# Substitutions in a minibinder against a histidine kinase

The target is a histidine kinase from Pseudomonadota, possibly a single domain of it.

Target sequence: MSAGEYCNREVVVAEPGTPVLEAAKLMRQHHVGTLVIVDSPANGAKPVGIITDRDIVIEVVAAEAEVGSLTASDIMSREIKTVQEETKLMDAIATMRAKGVRRLPVTDAKGRLVGILSVDDVLELVAEQLEDLVKLISREQRREQKLHD

Starting binder: HHHDYEDILEEFLDEIADLYYENGGRNADQLRRAYRRFSPRDRRYLNRFIERSGDPDFRRLLDIFQR

Predicted structure:
């Protein structure tokens, strides 16, 4: 099991110059609480920061800042940790725990964004796979039982 | 054939247990919802498999599933 296999590849991105208001609208439109901030697509869309709905609440709303004057780069987390697609899933999750983050950007070997990993999404996918496996085994046992009757 | 699939099932249960403990037990409701989506027959199979395994971590998962 790898980070690339279990990451969500439908990640919502923005650029450092994206206005905070537009970032909030993207979060609402796509029903997400997190954007990965990537450098220019010409540079391979490498992750350079993360902005969350909590960041907007704390740094803009609670701080009573003028939302129209701020960009993603003004409030984003910059020292982000990433993992590569081939990283073992449990190593990536241990990294999330050690860094105190709920999500990690997943990258290819060139550092380009591939997806975002979260424990909740991983668990949902693993539980679905578990159900499918149990159904398969159950059908084979019924078929085998009928053959011996 | 059933040996191969049951080895894979053990690996999935190991991963679920690891995810649960690494996340500090915060996913209990998510695990219960997933278990409730199983058919009664599939739940009975999974319960018996966990019971036969004798693995205390799998047993703790089963207790979580059934709360």
């Amino acid at each position: 099991m790898s980070a690339g296999e279990y990451c969500n590849r439908e990640v919502v991105v923005a650029e450092p110059g994206t206005p905070v208001l537009e970032a909030a609208k993207l979060m609402r439109q796509h029903h997400v609480g997190t954007l990965v901030i990537v450098d220019s697509p010409a540079n391979g869309a490498k992750p350079v920061g993360i902005i969350t709905d909590r960041d907007i609440v704390i740094e803009v709303v609670a701080a009573e800042a003028e939302v129209g004057s701020l960009t993603a780069s003004d409030i984003m987390s910059r020292e982000i940790k990433t993992v590569q697609e081939e990283t073992k899933l449990m190593d990536a999750i241990a990294t999330m725990r050690a860094k105190g983050v709920r999500r990690l950007p997943v990258t290819d070997a060139k550092g380009r964004l591939v997806g975002i990993l979260s424990v909740d999404d991983v668990l949902e996918l693993v539980a679905e796979q578990l159900e499918d496996l149990v159904k398969l085994i159950s059908r084979e046992q019924r078929r085998e039982q009928k053959l011996h009757d | 054939h059933h040996h191969d699939y049951e080895d894979i099932l053990e690996e999935f249960l190991d991963e679920i247990a690891d995810l649960y403990y690494e996340n500090g037990g915060r996913n209990a409701d998510q695990l219960r919802r997933a278990y409730r989506r199983f058919s009664p027959r599939d739940r009975r199979y999974l319960n018996r498999f966990i019971e036969r395994s004798g693995d205390p971590d799998f047993r703790r998962l089963l207790d979580i599933f059934q709360r």

All structures and binding outcomes here are computed, not measured.

## 1. p.Ile16Pro/p.Phe38Ile

Against the target, p.Ile16Pro/p.Phe38Ile makes for a far worse predicted binder. In the starting binder, Ile16 of helix 1 rests against target Leu123, Val126 and Leu130, while loop residue Phe38 meets target Leu130 and Glu131. The mutant cannot be placed reliably, plausibly because proline disrupts the helix. The start remains the running best.

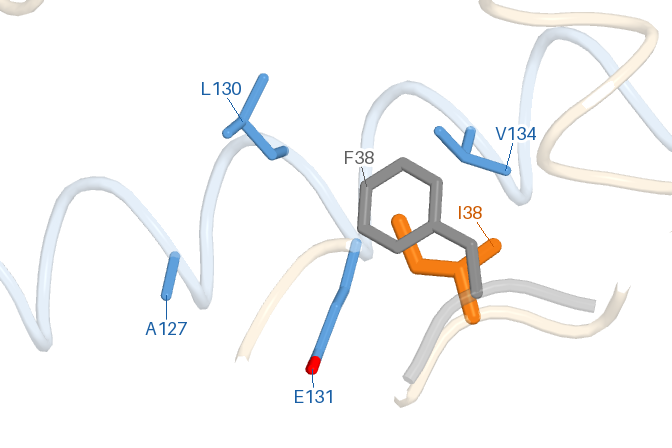
Substitution p.Phe38Ile, old side chain gray and new orange, with target Leu130, Glu131 and Val134 in blue. Each close-up shows one of several predicted models, with close polar atoms joined by dashes; the text goes by what most predictions agree on, which may be fewer bonds.

## 2. p.Tyr5Phe/p.Leu9Glu/p.Asp18Pro/p.Glu22Arg

For this mutant, predicted affinity declines sharply, and it is dropped. Its pose is uncertain, but the old contacts suggest hazards. Binder Glu9 brings charge to target Leu130, Leu133 and Ile137, Arg22 replaces the salt-bridge partner of target Arg97, and proline again enters helix 1.

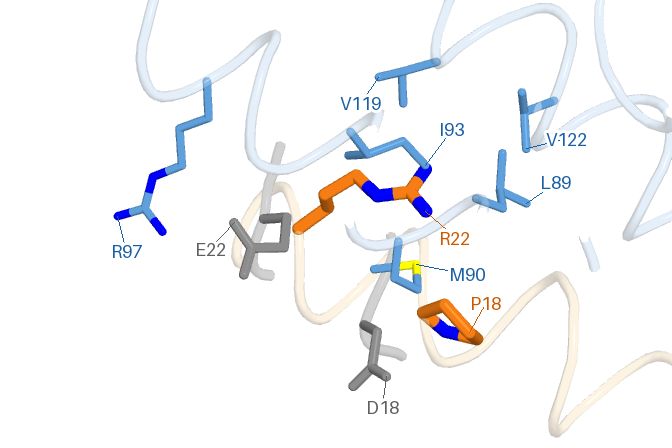
Substitutions p.Glu22Arg/p.Asp18Pro, overlaid on the earlier pose, with target Met90, Ile93 and Arg97.

## 3. p.Leu9Trp/p.Phe12Gln/p.Phe38Arg/p.Tyr45Thr

Relative to the running best, these substitutions make the modelled interaction much weaker, and none is kept. Binder Leu9, Phe12 and Phe38 all touch target Leu130. No dependable pose emerges, but crowding that greasy patch while adding polar groups is a likely cost.

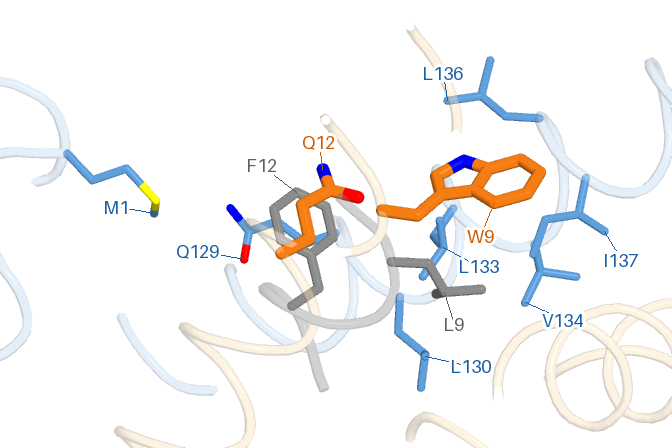
Substitutions p.Leu9Trp/p.Phe12Gln with target Leu130, Leu133 and Ile137.

## 4. p.Arg26Met/p.Arg41Lys/p.Tyr45Lys

With these substitutions installed, the binder is expected to prove far inferior, so the start stands. Binder Arg26 and Arg41 sit near target Arg102 and Arg142, respectively, and Tyr45 lies against target Ile137 and Gln141. Trading that ring for another positive charge may outweigh any repulsion relieved at position 26, though the new contacts are unresolved.

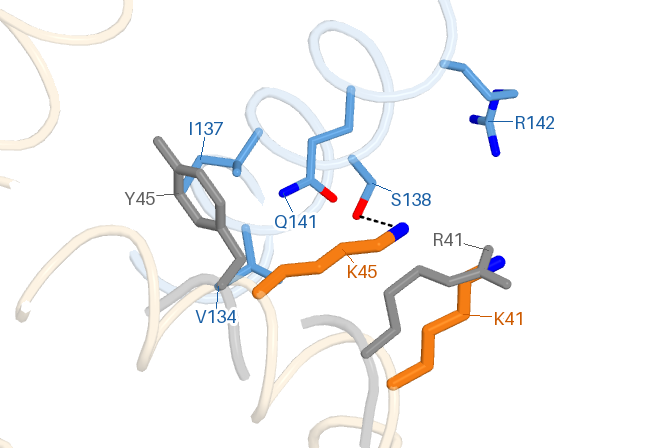
Substitutions p.Tyr45Lys/p.Arg41Lys with target Ile137, Gln141 and Arg142.

## 5. p.Ile8Leu/p.Gln30Arg

For this mutant, binding is predicted to deteriorate, and the pair is discarded. Binder Ile8 touches target Leu133, while Gln30 in helix 2 hydrogen-bonds to target Glu124 and the Asp120 backbone. Arginine may be too long to reproduce those bonds, but there is no trustworthy pose to check.

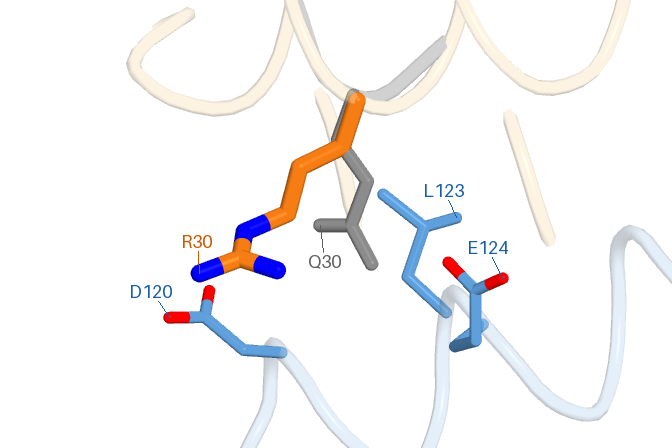
Substitution p.Gln30Arg, overlaid on the earlier pose, with target Asp120, Leu123 and Glu124.

## 6. p.Leu19Tyr/p.Asn23His/p.Arg41Tyr/p.Leu46Val

The thing to know about this set is that it weakens the predicted interaction. Binder Leu19 nestles among target Met90, Ile93, Val122 and Leu123, where tyrosine's bulk and hydroxyl may fit poorly. With the pose uncertain, the other substitutions could equally contribute. All are dropped.

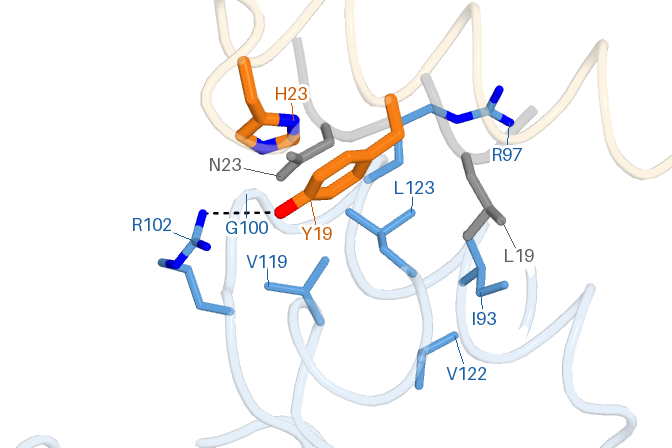
Substitutions p.Leu19Tyr/p.Asn23His with target Ile93, Val119, Val122 and Leu123.

## 7. p.Asn27Gln/p.Asp42His

Against the target, this pair makes for a worse predicted binder and is set aside. Binder Asn27 hydrogen-bonds to target Asp120, and Asp42 in helix 3 to target Ser138. Such bonds depend on reach and angle, which both substitutions may disturb, although the mutant's placement is unclear.

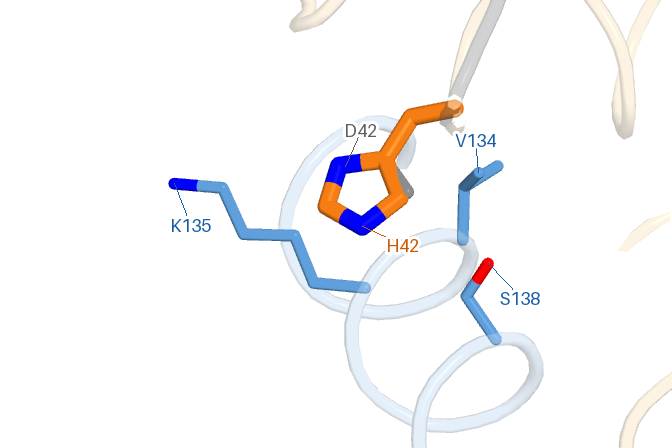
Substitution p.Asp42His, overlaid on the earlier pose, with target Val134, Lys135 and Ser138.

## 8. p.Tyr5Phe/p.Ile16Ala

For this mutant, computed affinity declines, leaving the start in place. Binder position 5, beside target Leu133, Leu136 and Ile137, loses only a hydroxyl, whereas position 16 loses most of the side chain covering target Leu123, Val126 and Leu130. A cavity there is plausible, but no firm pose confirms it.

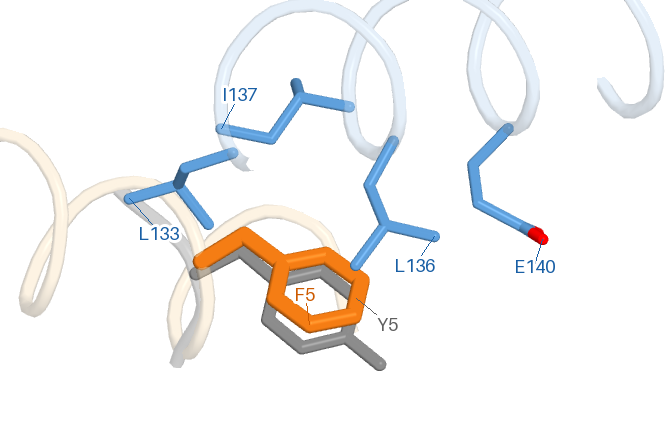
Substitution p.Tyr5Phe, overlaid on the earlier pose, with target Leu133, Leu136 and Ile137.

## 9. p.Leu13Gln/p.Ile16Val

Relative to the running best, this pair makes the predicted interaction weaker and is not kept. Binder Leu13 and Ile16 both contact target Leu130. Making one polar and the other smaller probably thins the hydrophobic face of helix 1, though the resulting arrangement is unknown.

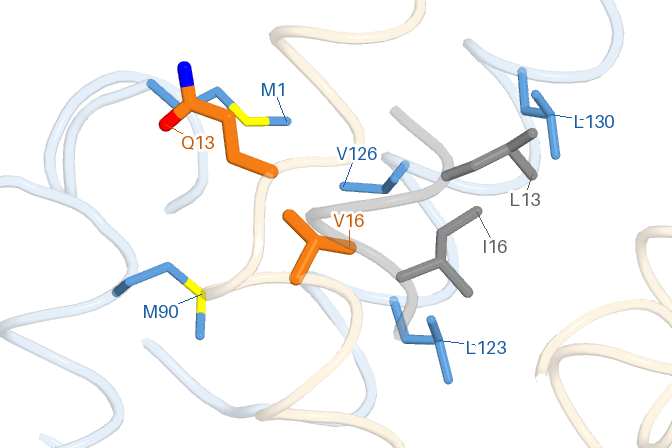
Substitutions p.Ile16Val/p.Leu13Gln, overlaid on the earlier pose, with target Leu123, Val126 and Leu130.

## 10. p.Tyr5Gln/p.Asp18Glu/p.Tyr21Asp/p.Asn23Thr

With these helix 1 substitutions installed, the binder is expected to prove superior, and it becomes the running best. Binder Gln5 retains only target Ile137, and Glu18 keeps target Met90. Asp21 grazes target Arg97, and Thr23 brushes target Ile93 and Val119. Binder Phe12 and Ala34 gain target Val126 and Ala127, respectively, but Leu9 and Leu13 lose target Leu130, and Asn27 loses its hydrogen bond. These mixed changes do not readily explain the gain.

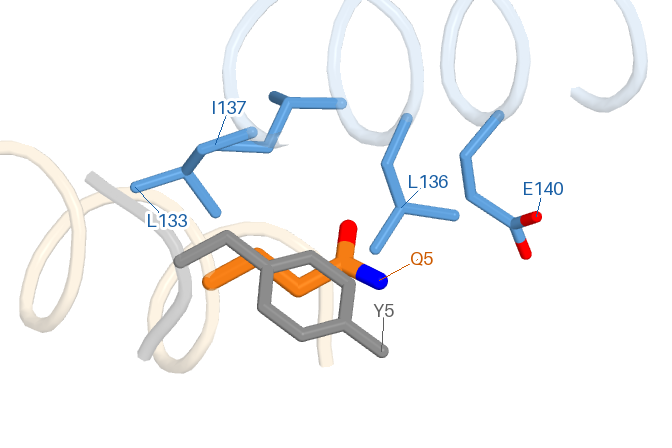
Substitution p.Tyr5Gln with target Leu133, Leu136 and Ile137.

## 11. p.Phe12Gln/p.Glu18Asp

For this mutant, binding is predicted to deteriorate severely, so mutant 10 stays. Binder Phe12 spans target Val126, Gln129, Leu130 and Leu133. The new pose is unreliable, but since position 18 merely reverts to its starting residue, a polar amide on this largely nonpolar patch is the likelier cause.

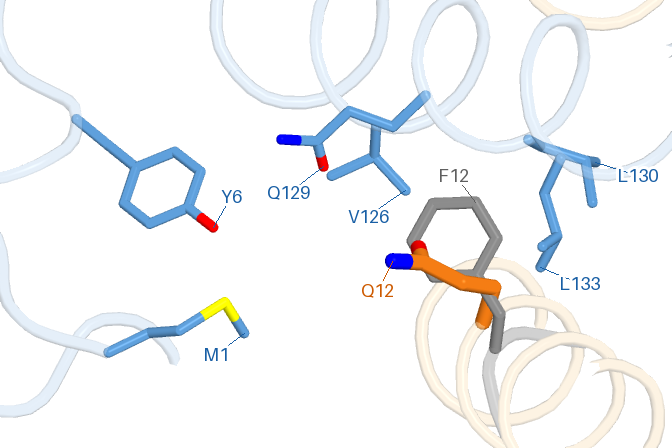
Substitution p.Phe12Gln with target Val126, Gln129, Leu130 and Leu133.

## 12. p.His1Phe/p.Asn27Gln

The thing to know about this pair is that it weakens the modelled interaction, and it is dropped. Binder Phe1 only skims target Glu144. Gln27 keeps target Leu123 and restores a hydrogen bond to target Asp120, while binder Gln30 leaves that leucine. The contacts give no clear cause, and an added hydrogen bond evidently guarantees nothing.

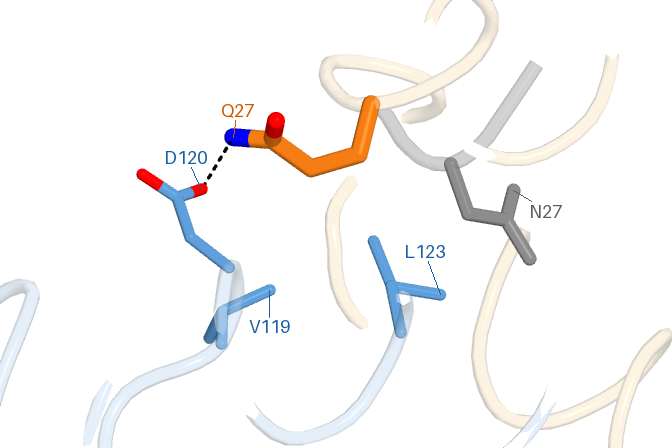
Substitution p.Asn27Gln with target Val119, Asp120 and Leu123.

## 13. p.Gln5Leu/p.Arg44Asn

Against the target, this pair makes for an essentially unchanged predicted binder, and mutant 10 remains. Binder Leu5 reaches target Leu136 and Glu140 as well as Ile137, while position 44 makes no lasting contact either way. Extra packing near the beginning of helix 1 seems to add little.

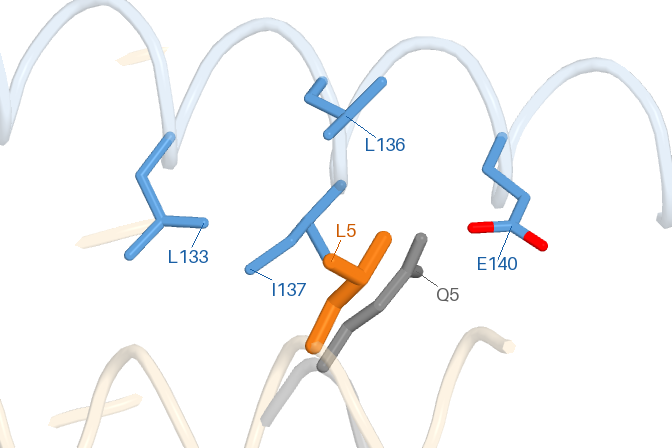
Substitution p.Gln5Leu with target Leu136, Ile137 and Glu140.

## 14. p.Gln30Tyr/p.Arg41Glu

For this mutant, predicted affinity improves, and both substitutions carry forward. Binder Tyr30 meets target Leu123 and Glu124, as glutamine does. In helix 3, Glu41 still touches target Arg142 but removes a pairing of positive charges, which plausibly helps even without a salt bridge. Binder His2 also gains a hydrogen bond to target Glu144. Neither substitution can be credited alone.

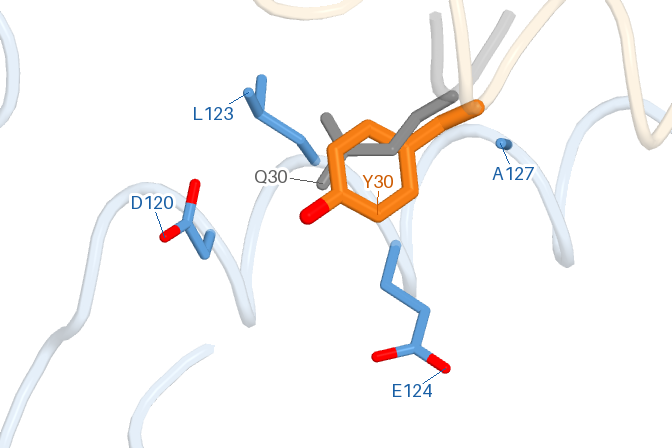
Substitution p.Gln30Tyr with target Leu123, Glu124 and Ala127.

## 15. p.Thr23Arg/p.Tyr30Phe/p.Leu46Trp

Relative to the running best, this set makes the computed interaction much weaker and is discarded. Binder Thr23 lies near target Ile93, Val119 and Leu123, and Leu46 against target Val134. Larger replacements may crowd both sites, while Phe30 lacks the hydroxyl that could suit target Glu124. No settled pose distinguishes these possibilities.

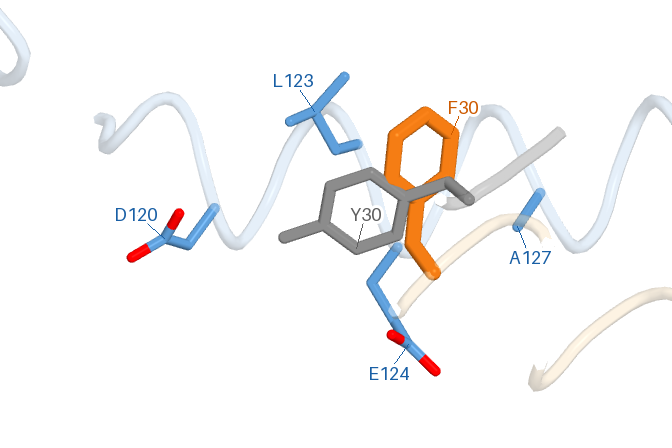
Substitution p.Tyr30Phe with target Leu123, Glu124 and Ala127.

## 16. p.Leu9Pro/p.Asp42Glu

With this pair installed, the binder is expected to prove far inferior, so mutant 14 stands. Binder Leu9 contacts target Leu133 and Ile137, while Asp42 hydrogen-bonds to target Ser138 and forms a salt bridge with target Arg142. Proline probably distorts helix 1, and glutamate may overreach, though the complex cannot be modelled reliably.

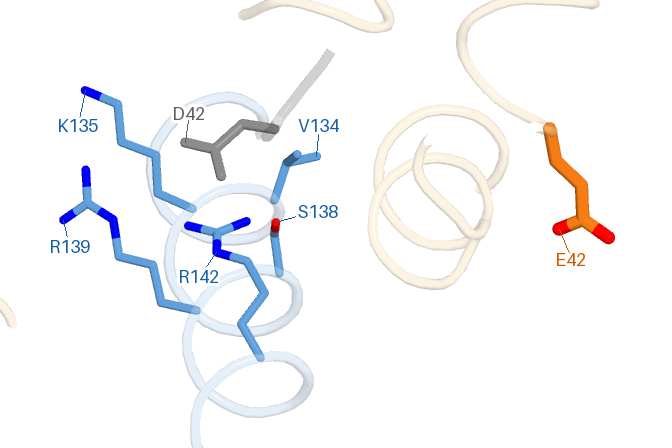
Substitution p.Asp42Glu, overlaid on the earlier pose, with target Lys135, Ser138 and Arg142.

## 17. p.Leu19Phe/p.Asn27Gln

For this mutant, binding is predicted to deteriorate, and neither substitution is kept. Binder Phe19 gains target Met1, Leu89 and Ile93 but loses Leu123, as does binder Arg26. The ring may fit less well than leucine. However, Gln27, which keeps target Leu123, also appears in mutants 7 and 12 and may share the blame.

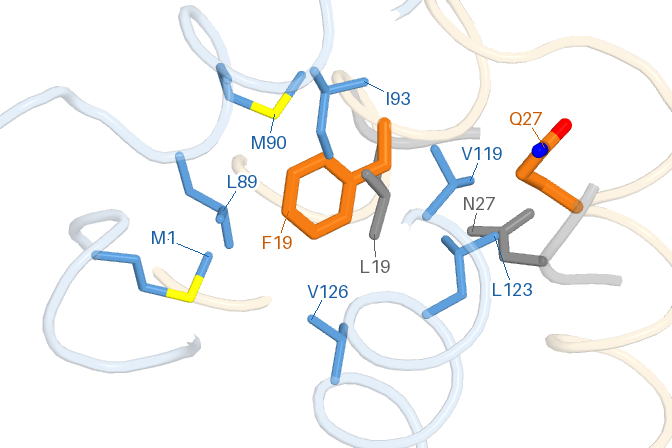
Substitutions p.Leu19Phe/p.Asn27Gln with target Leu89, Met90, Ile93 and Leu123.

## 18. p.Phe12Ile/p.Glu22Met/p.Asn27Lys

The thing to know about this set is that it strengthens the predicted interaction, giving a new running best. Binder Ile12 holds target Gln129 and Leu130, suggesting that a nonpolar side chain suffices without a ring. Met22 gives up the salt bridge to target Arg97 but stays against it and reaches target Met96 and Val119. Binder Lys27 forms a salt bridge with target Glu124. Broader packing and complementary charge may both contribute.

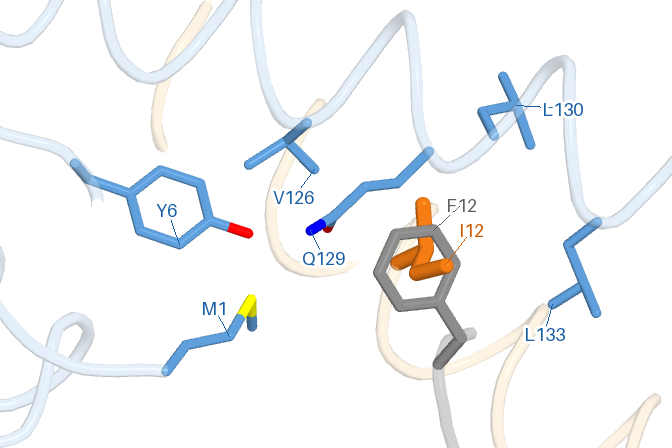
Substitution p.Phe12Ile with target Val126, Gln129, Leu130 and Leu133.

## 19. p.Glu15Val/p.Phe38Met

Against the target, this pair makes for a better predicted binder and is kept. Where binder Glu15 touches only target Met90, Val15 also meets target Leu89, Ile93 and Val126. Met38 retains target Leu130 and Glu131 but loses Val134. Replacing a charge beside a hydrophobic patch is an attractive explanation, although the substitutions are not tested separately.

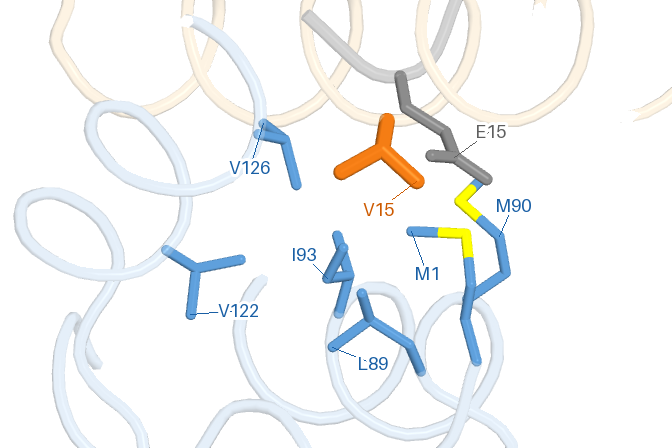
Substitution p.Glu15Val with target Leu89, Met90, Ile93 and Val126.

## What the target wants

Mutant 19 is the overall best, with a confidently modelled interface and far better predicted binding than the start.

Final binder: HHHDQEDILEEILDVIAELYDMTGGRKADYLRRAYRRMSPEDRRYLNRFIERSGDPDFRRLLDIFQR

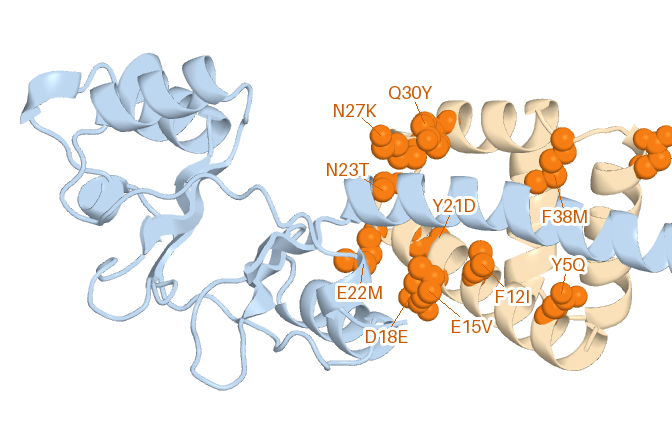
The final complex, target pale blue and binder pale orange, with side chains that differ from the start as orange spheres.

The predictions favor a continuous nonpolar face on binder helix 1. Leu9, Ile12, Leu13 and Ile16 follow the target helix from Leu123 to Ile137, while binder Val15, Leu19 and Met22 cover the patch around target Met90, Ile93 and Val119. Flexible or branched aliphatic side chains serve well here, and binder position 5 tolerates a polar one.

Around that face, the predictions favor complementary polar partners: binder Lys27 by target Glu124, binder Tyr30 hydrogen-bonding to target Glu128, and binder Glu41 and Asp42 by target Arg142. Binder Met38, Tyr45 and Leu46 add packing along target Leu130, Val134 and Ile137.

They disfavor proline in helix 1, polar residues at binder positions 9, 12 and 13, a smaller side chain at 16, and rings at 19. Because every mutant combines substitutions, each of these preferences remains an inference.